The target is molybdopterin-guanine dinucleotide biosynthesis protein A.

Target sequence: MFPRITKVRHIEKYRLELTFTNGEKAELDFRNRIVGRGGVFAPLEDVEFFKQVKVDHEIGTLVWPNEVDFCPDVLYGEATGKPLTVPEMATEGIE

Starting antibody Fv, with each chain numbered sequentially: VH: EVQLVQSGAEVKKPGSSVKVSCKASGGTFREYAISWVRQAPGQGLEWMGGISPSIYYTNYAQKFQGRVTITADESTSTAYMELSSLRSEDTAVYYCARGKPGYYPVRPGIISWGQGTLVTVSS VL: NFMLTQPHSVSESPGKTVTISCTRSSGKIGYSFVYWYQQRPGSAPTTVIYRNDERPSGVPDRFSGSIDSSSNSASLTISGLKTEDEADYYCQSLDTSLTTWVFGGGTKLTVL

The predicted pose of the binder on its target:
Amino acid sequence: MFPRITKVRHIEKYRLELTFTNGEKAELDFRNRIVGRGGVFAPLEDVEFFKQVKVDHEIGTLVWPNEVDFCPDVLYGEATGKPLTVPEMATEGIE
Amino acid sequence: EVQLVQSGAEVKKPGSSVKVSCKASGGTFREYAISWVRQAPGQGLEWMGGISPSIYYTNYAQKFQGRVTITADESTSTAYMELSSLRSEDTAVYYCARGKPGYYPVRPGIISWGQGTLVTVSS
Amino acid sequence: NFMLTQPHSVSESPGKTVTISCTRSSGKIGYSFVYWYQQRPGSAPTTVIYRNDERPSGVPDRFSGSIDSSSNSASLTISGLKTEDEADYYCQSLDTSLTTWVFGGGTKLTVL
Repeated sequence: MFPRITKVRHIEKYRLELTFTNGEKAELDFRNRIVGRGGVFAPLEDVEFFKQVKVDHEIGTLVWPNEVDFCPDVLYGEATGKPLTVPEMATEGIE
Repeated sequence: EVQLVQSGAEVKKPGSSVKVSCKASGGTFREYAISWVRQAPGQGLEWMGGISPSIYYTNYAQKFQGRVTITADESTSTAYMELSSLRSEDTAVYYCARGKPGYYPVRPGIISWGQGTLVTVSS
Repeated sequence: NFMLTQPHSVSESPGKTVTISCTRSSGKIGYSFVYWYQQRPGSAPTTVIYRNDERPSGVPDRFSGSIDSSSNSASLTISGLKTEDEADYYCQSLDTSLTTWVFGGGTKLTVL
């Protein structure tokens, strides 16, 4: 299994610095994952709400106050450029 | 309020496959992961795996790895679970389930359950 | 990996209080949240406790959840028992090391 997120730091706009269980740090831009998606993701477009992200230590990923999460395996793969474990993982589908 | 409606009961022979559907209504299908949980007669609950439809990411319990395939079709708001190489011990009620919004299919905490689909494996 | 152990059955009279335990076999109970599901005969389960002690909308306040670190267990407590509470109850938690859901074996509650 891929490492899990242990810390998050807001950099600017939709950019976050993620720290993983293996000690790696990486920056990831969430703009394309959030803007224009609507529904439960619409509040995340407000940067002040976006900044309220926390790590849920049970599942090792990012969670917002409305309980929306992201998949930690996808985030790790995208943050580090490493291959994902599932061929259909949606980095290609989110574009 | 999401409703999850599953396909009807099936009778299968050992060695065959079964594909159970789970149609979601109410709420946006792509915002939620769908999990599959089974229950053999007189037994408890057992997680099989789940899918995040919008990122098409799946996670399977080790016990079912290699025999289970979980898929989704956003255009019909339907998730599917296919179990191959059926044996008599696969006789169970199969439930689809969803939790709170998000992309991580392993996230625990079910809010809505489907009605269940009885799959009977017998010769 | 770990197991969640529940008593096979419990019983109590209407109007009384029952507690159903859920004991974690390895690692601390507090490493993951505990969820509780009620299943009446012939029906799909429903969620009665979310994340240790939260009640979903529509769940009566006589249902409560708690964690006991000293016994490494979670508990579902049902006060003011009613005959409609007769059901199977399952606890559930995430095994973070195996990235899988673990269910307890279930407890049959009889209201006599």

All structures and outcomes here are computed rather than measured, so read every effect on binding as a prediction.

## Candidate 1

What does heavy-chain Glu31Ile + Arg107Pro do to the starting design?

Prediction: The pair is predicted to destabilize the complex. Heavy-chain Glu31 hydrogen-bonds to the backbone of target Val40, while heavy-chain Arg107 forms salt bridges with target Glu67 and Asp69. Neither new side chain can make such bonds, a plausible cause, although the candidate cannot be placed reliably. The starting design remains the incumbent.

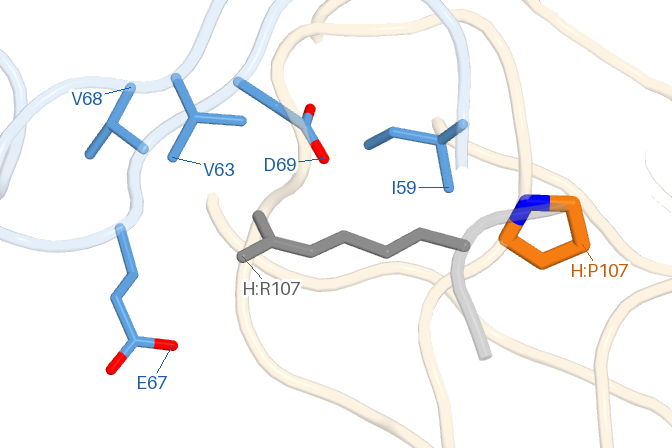
Heavy-chain Arg107Pro is overlaid on the incumbent's pose near target Glu67 and Asp69, with the old side chain gray, the new one orange and target residues blue. These views use one predicted model apiece and draw its polar contacts as dashes; only those that persist from model to model count as bonds in the text.

## Candidate 2

How does heavy-chain Tyr56Trp + Tyr57Phe fare?

Prediction: This candidate is less likely to bind, by the model. In CDR-H2, Tyr56 only grazes the target, whereas Tyr57 lies against target Cys71, Val74 and Val86 and hydrogen-bonds to Asp73. The edits enlarge one ring and strip the hydroxyl from the other, but the uncertain pose leaves the cause open.

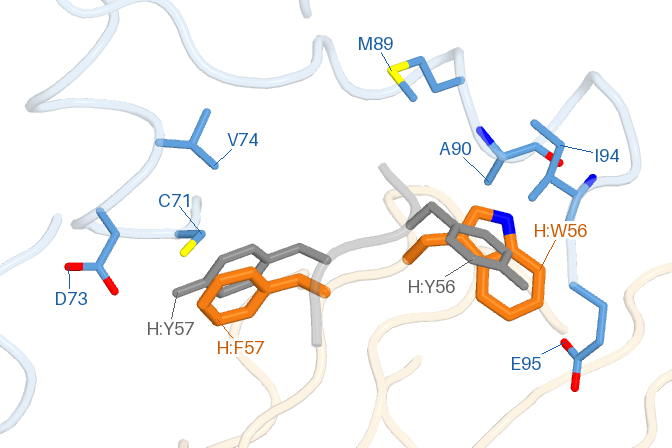
Heavy-chain Tyr56Trp + Tyr57Phe is shown with target Cys71, Asp73, Val74 and Met89.

## Candidate 3

What follows from heavy-chain Tyr57Met + Gly102Ala?

Prediction: A predicted loss follows. Methionine replaces the ring beside target Cys71 with a flexible chain, and alanine adds a methyl group where CDR-H3 brushes target Asp69. Losing glycine could restrict the loop's shape, but there is no dependable pose to check this against.

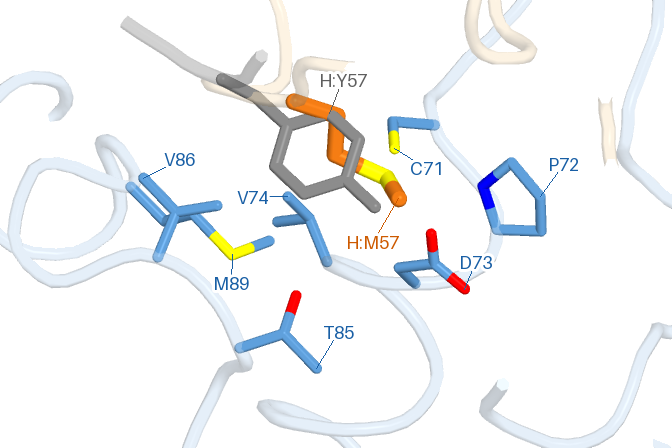
Heavy-chain Tyr57Met is laid onto the incumbent's pose beside target Cys71, Asp73 and Val74.

## Candidate 4

What happens with heavy-chain Tyr103Leu alone?

Prediction: The edit is predicted to stabilize the complex greatly, and this candidate becomes the incumbent. Leucine gives up tyrosine's hydrogen bond to target Arg37, yet still nestles against target Arg37, Phe41 and Phe70 and keeps the backbone hydrogen bonding to Asp69. A smaller aliphatic side chain seems to fit this largely hydrophobic patch better than a rigid ring.

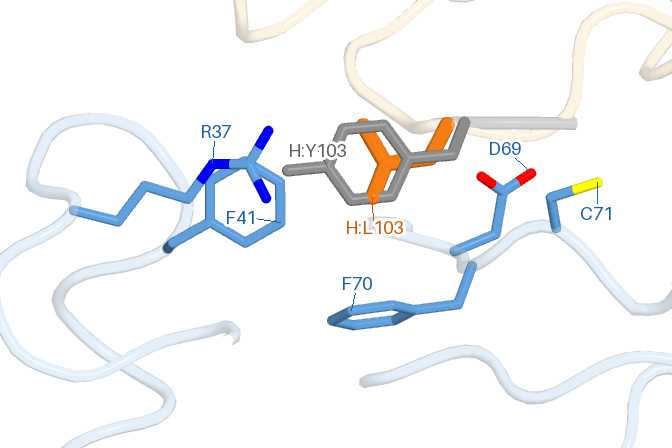
Heavy-chain Tyr103Leu is shown among target Arg37, Phe41, Asp69 and Phe70.

## Candidate 5

How does heavy-chain Gly102Lys + Arg107Lys compare with the new incumbent?

Prediction: It is far less likely to bind, by the model. Lysine keeps the charge of heavy-chain Arg107 but lacks the broad guanidinium group that engages target Glu67 and Asp69. The other lysine puts a long side chain where there was none. Either could disturb CDR-H3, and no trustworthy pose emerges to distinguish them.

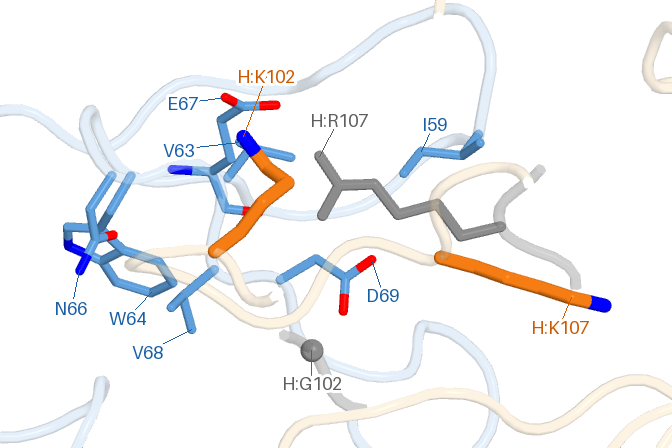
Heavy-chain Gly102Lys + Arg107Lys is overlaid on the incumbent's pose near target Ile59, Glu67 and Asp69.

## Candidate 6

What is the effect of heavy-chain Tyr104Met + Arg107Asn?

Prediction: The result is a large predicted loss. Heavy-chain Tyr104 rests against target Ile59, Cys71 and Pro72, a surface methionine may cover less well. Asparagine is short and neutral, so it cannot replace arginine's salt bridges. These are inferences from the old contacts, since the new arrangement is unresolved.

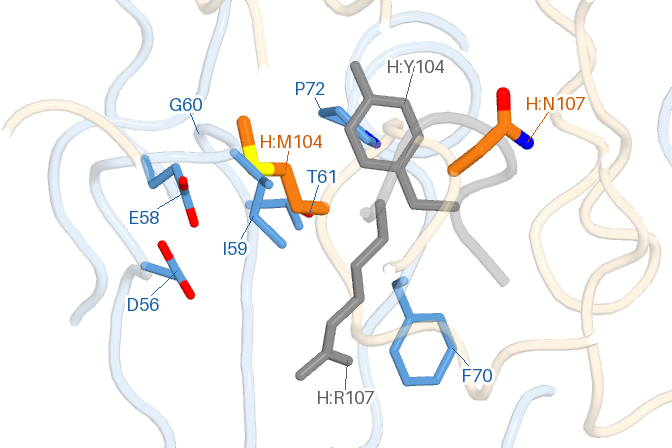
Heavy-chain Tyr104Met + Arg107Asn is placed on the incumbent's pose beside target Ile59, Phe70 and Pro72.

## Candidate 7

Where does heavy-chain Tyr104Asp + Pro105Ile lead?

Prediction: These edits are predicted to destabilize the complex severely. Aspartate would bring a charge to the nonpolar surface around target Ile59 and Pro72. Heavy-chain Pro105 only skims target Cys71, but may help hold the loop's shape. Without a reliable pose, both explanations are tentative.

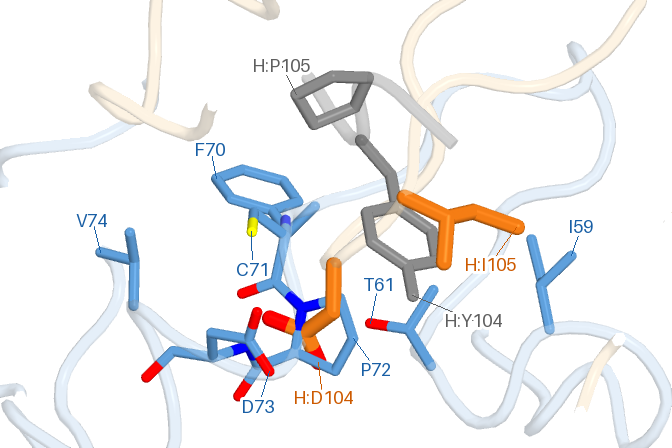
Heavy-chain Tyr104Asp + Pro105Ile is superimposed on the incumbent's pose near target Ile59, Cys71 and Pro72.

## Candidate 8

What does light-chain Thr96Asn + Thr99Lys change?

Prediction: It brings a predicted gain, and both edits are carried forward. The CDR-L3 threonines hardly reach the target. Light-chain Asn96 now hydrogen-bonds to the backbone of target Glu58 and Ile59, while light-chain Lys99 leans on target Phe2 and forms a salt bridge with Asp73, despite the like charge of Arg4 nearby.

The pose shifts, so that light-chain Arg51 gains a salt bridge to target Glu58 and light-chain Ser32 loses its packing there. The added polar contacts probably account for the gain, though neither edit can be credited alone.

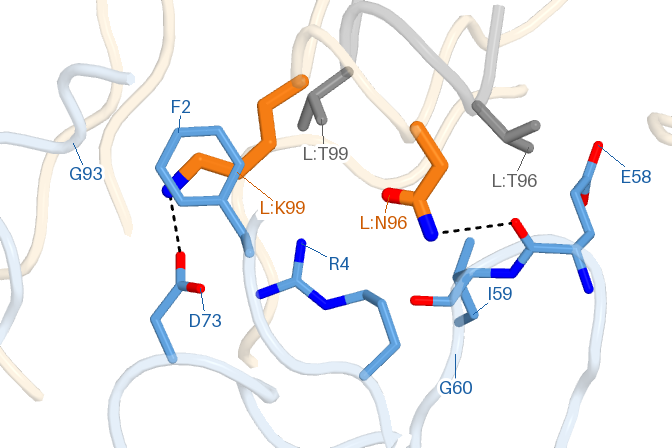
Light-chain Thr96Asn + Thr99Lys is shown with target Phe2, Arg4, Glu58, Ile59 and Asp73.

## Candidate 9

How does the complex respond to heavy-chain Leu103Phe?

Prediction: Binding becomes much less likely, by the model. Phenylalanine still meets target Phe41 and reaches Val68, but loses Arg37, Phe70 and the backbone-to-backbone hydrogen bond with Asp69. Elsewhere, heavy-chain Ser54 lets go of target Arg37, and light-chain Arg51 of target Glu58. The ring may push the loop out of register, suggesting that shape matters here as well as hydrophobicity.

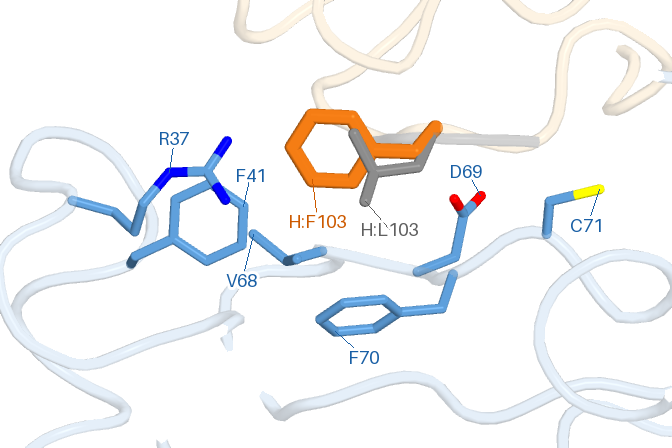
Heavy-chain Leu103Phe appears beside target Phe41, Val68, Asp69 and Phe70.

## Candidate 10

What comes of heavy-chain Ser54Ile + light-chain Tyr31Pro?

Prediction: The pair is predicted to stabilize the complex and joins the incumbent. Isoleucine trades serine's hydrogen bond to target Arg37 for packing against Arg37 and Phe41, while heavy-chain Leu103 gives up its own contact with that arginine. Light-chain position 31 only brushes target Glu58, before and after. Better nonpolar coverage is a plausible reason, but an effect of proline on its loop cannot be excluded.

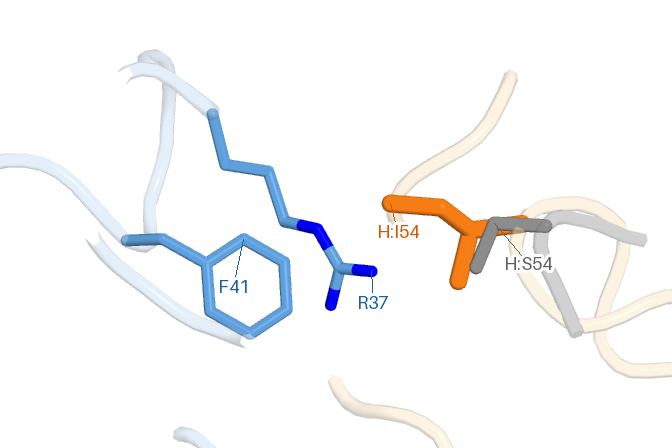
Heavy-chain Ser54Ile is shown next to target Arg37 and Phe41.

## Candidate 11

How does heavy-chain Arg107Tyr + light-chain Lys99Asp perform?

Prediction: It gives a large predicted loss. Tyrosine stays against target Ile59 but drops arginine's bonds to Asp69 and the Glu67 backbone. The new aspartate pairs with target Arg4, yet faces the like charge of Asp73. The pose shifts, and heavy-chain Lys100 moves its salt bridge from target Glu67 to Asp69. Removing positive charge opposite these acidic sites probably outweighs the new pairings.

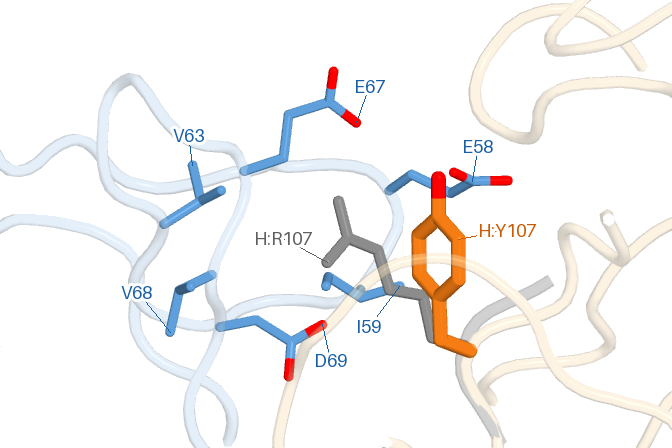
Heavy-chain Arg107Tyr is drawn with target Ile59, Glu67 and Asp69.

## Candidate 12

What is the outcome of heavy-chain Tyr57Leu + light-chain Leu98Tyr?

Prediction: Predicted binding is essentially unchanged, and the incumbent stays. Heavy-chain Leu57 keeps contact with target Cys71 but loses the packing and hydrogen bond at Asp73. Light-chain position 98 has no consistent target contact with either side chain. The tyrosine's hydrogen bond therefore looks dispensable in this setting, unless the light-chain edit compensates indirectly.

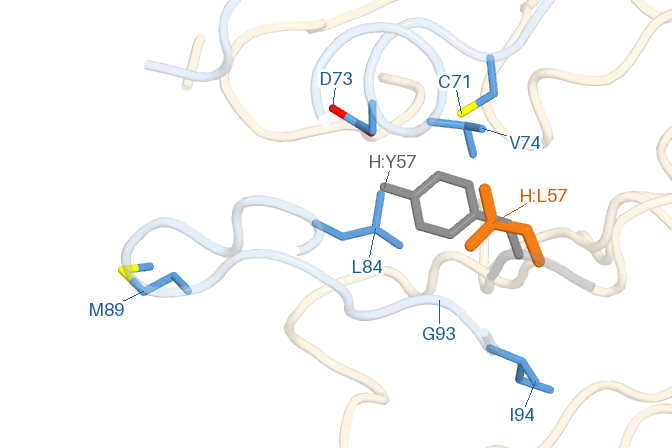
Heavy-chain Tyr57Leu is shown near target Cys71, Asp73 and Val74.

## Candidate 13

What does light-chain Ser32Asn + Asn96Lys do?

Prediction: It is predicted to destabilize the complex. Lysine makes only glancing contacts where asparagine bonded to the backbone of target Glu58 and Ile59, and heavy-chain Tyr104 loses its hydrogen bond to target Arg4. Light-chain position 32 loses a faint contact with target Glu58. A short amide appears better matched to the exposed backbone, though the edits are not separated.

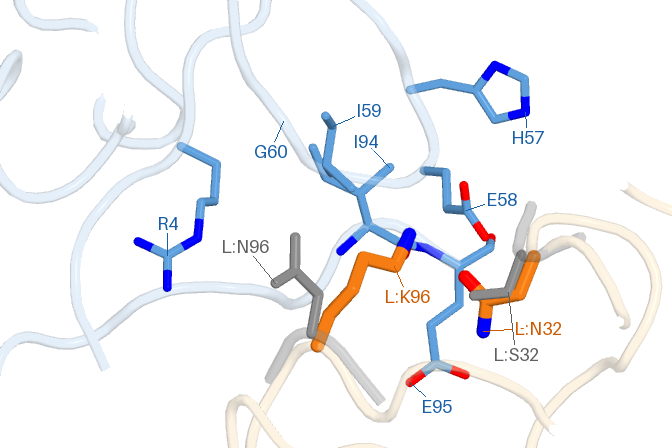
Light-chain Ser32Asn + Asn96Lys appears with target Arg4, His57, Glu58 and Ile59.

## Candidate 14

How does heavy-chain Tyr57Lys + light-chain Asn96Thr compare?

Prediction: By the model, this candidate is far less likely to bind. Lysine forms a salt bridge with target Asp73 and touches Cys71 and Val74. Returning to threonine, however, forfeits the hydrogen bonds to the backbone of target Glu58 and Ile59, and the bond between heavy-chain Tyr104 and target Arg4 also goes. The new salt bridge may add little because light-chain Lys99 already pairs with the same aspartate.

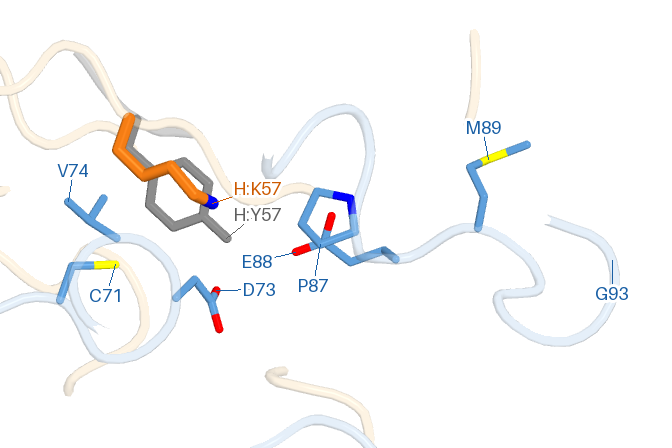
Heavy-chain Tyr57Lys is drawn beside target Cys71, Asp73 and Val74.

## Candidate 15

What results from heavy-chain Tyr57Thr + light-chain Lys99Asp?

Prediction: The outcome is a predicted loss. Threonine scarcely reaches target Cys71 and Val74, and aspartate again pairs with target Arg4 while sitting near Asp73. Light-chain Asn96 gains a hydrogen bond to target Arg4 and loses one to the Glu58 backbone, and heavy-chain Tyr104 loses its bond to that arginine. Depriving target Asp73 of both the tyrosine and the lysine may be the main cost.

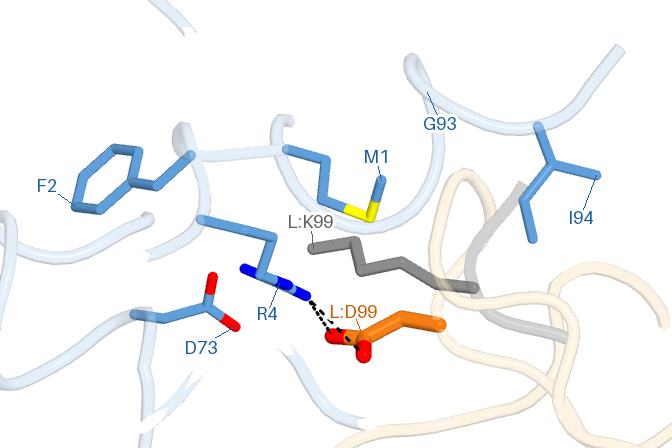
Light-chain Lys99Asp is shown with target Phe2, Arg4 and Asp73.

## Candidate 16

What is the effect of heavy-chain Leu103His?

Prediction: Histidine is predicted to destabilize the complex. It preserves the packing against target Phe41 and Phe70 and the backbone bonding to Asp69, and even reaches Cys71, so the contacts do not explain the result. Burying a polar ring against a nonpolar surface is one possible penalty.

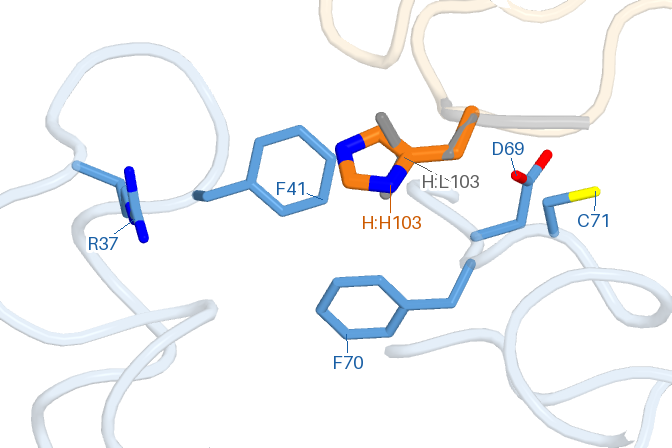
Heavy-chain Leu103His appears among target Phe41, Asp69, Phe70 and Cys71.

## Candidate 17

How does heavy-chain Leu103Tyr fare in the present incumbent?

Prediction: Restoring the starting residue brings a large predicted loss. Tyrosine lies against target Phe41, Phe70 and Cys71, but the backbone-to-backbone hydrogen bond with Asp69 disappears, as it does with phenylalanine. The starting design has that bond even with tyrosine, so a poor fit of the bulky ring seems the more general explanation.

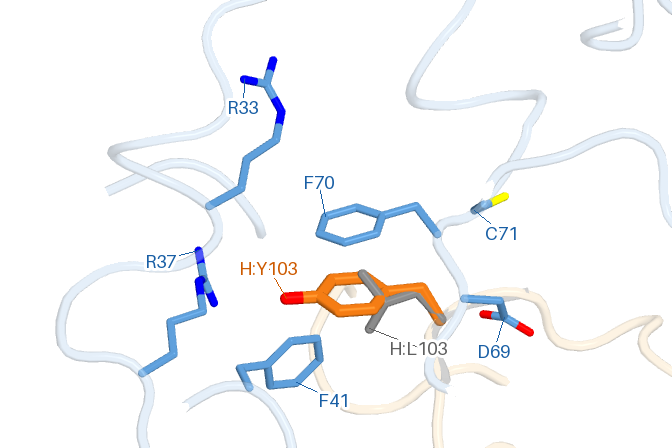
Heavy-chain Leu103Tyr is drawn with target Arg37, Phe41, Asp69 and Phe70.

## Candidate 18

What happens with heavy-chain Glu31Ser + Arg107Tyr?

Prediction: The pair is predicted to destabilize the complex sharply. Serine still touches target Val40, but loses the hydrogen bond to its backbone and the contact with Gly39. Of arginine's partners, tyrosine keeps only target Ile59. As the pose shifts, heavy-chain Lys100 loses its salt bridge to target Glu67, and light-chain Leu94 leaves target Glu58 and Ile59. The lost polar bonds may help align both chains.

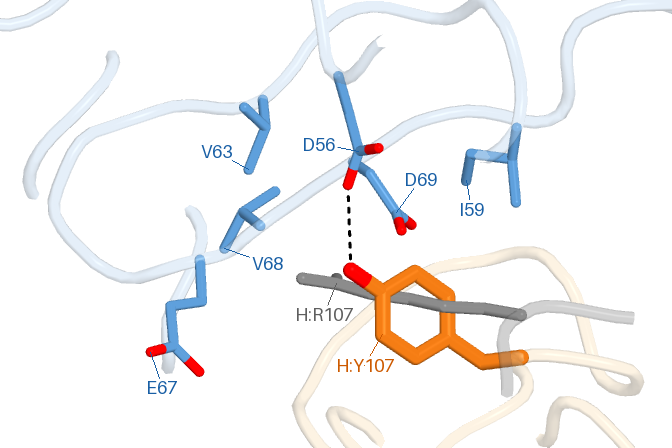
Heavy-chain Arg107Tyr is shown near target Asp56, Ile59, Glu67 and Asp69.

## What the predictions favor

The best design overall is candidate 10, which carries heavy-chain Ser54Ile + Tyr103Leu and light-chain Tyr31Pro + Thr96Asn + Thr99Lys. It shows a large predicted gain over the start, and its interface is modeled with confidence.

Final sequence: VH: EVQLVQSGAEVKKPGSSVKVSCKASGGTFREYAISWVRQAPGQGLEWMGGISPIIYYTNYAQKFQGRVTITADESTSTAYMELSSLRSEDTAVYYCARGKPGLYPVRPGIISWGQGTLVTVSS VL: NFMLTQPHSVSESPGKTVTISCTRSSGKIGPSFVYWYQQRPGSAPTTVIYRNDERPSGVPDRFSGSIDSSSNSASLTISGLKTEDEADYYCQSLDNSLKTWVFGGGTKLTVL

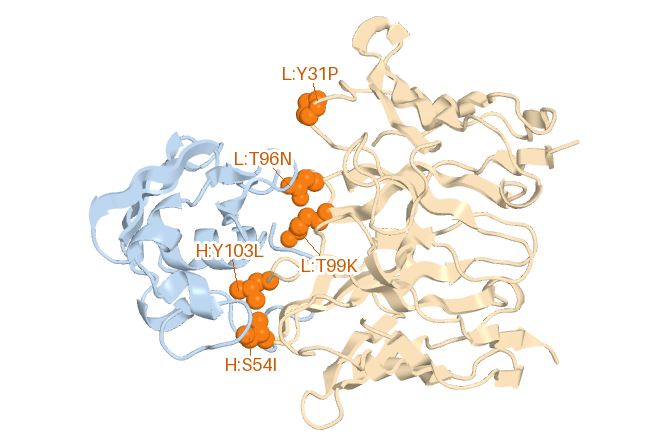
The whole final complex is shown with the target pale blue, the binder pale orange and the side chains that differ from the start as orange spheres.

The predictions favor a CDR-H3 whose backbone bonds to target Asp69, with a compact aliphatic side chain at heavy-chain position 103 against target Phe41 and Phe70. Leucine there is the best-supported preference, because single edits isolate it. Paired edits point to heavy-chain Ile54 for covering target Arg37 and Phe41, and to the ring of heavy-chain Tyr104 for target Ile59, Cys71 and Pro72. Heavy-chain position 57 appears to accept leucine as well as tyrosine.

Around this core, the model favors positive side chains opposite the target's acids: heavy-chain Lys100 and Arg107 at target Glu67 and Asp69, light-chain Arg51 at target Asp56 and Glu58, and light-chain Lys99 at target Asp73. It also favors side chains that hydrogen-bond to exposed target backbone, as heavy-chain Glu31 and light-chain Asn96 do.

The predictions argue against phenylalanine, tyrosine or histidine at heavy-chain position 103. With less certainty, since these edits come in pairs, they also disfavor replacing heavy-chain Gly102, Tyr104 or Arg107, giving up the amide of light-chain Asn96, or placing an acid at light-chain position 99.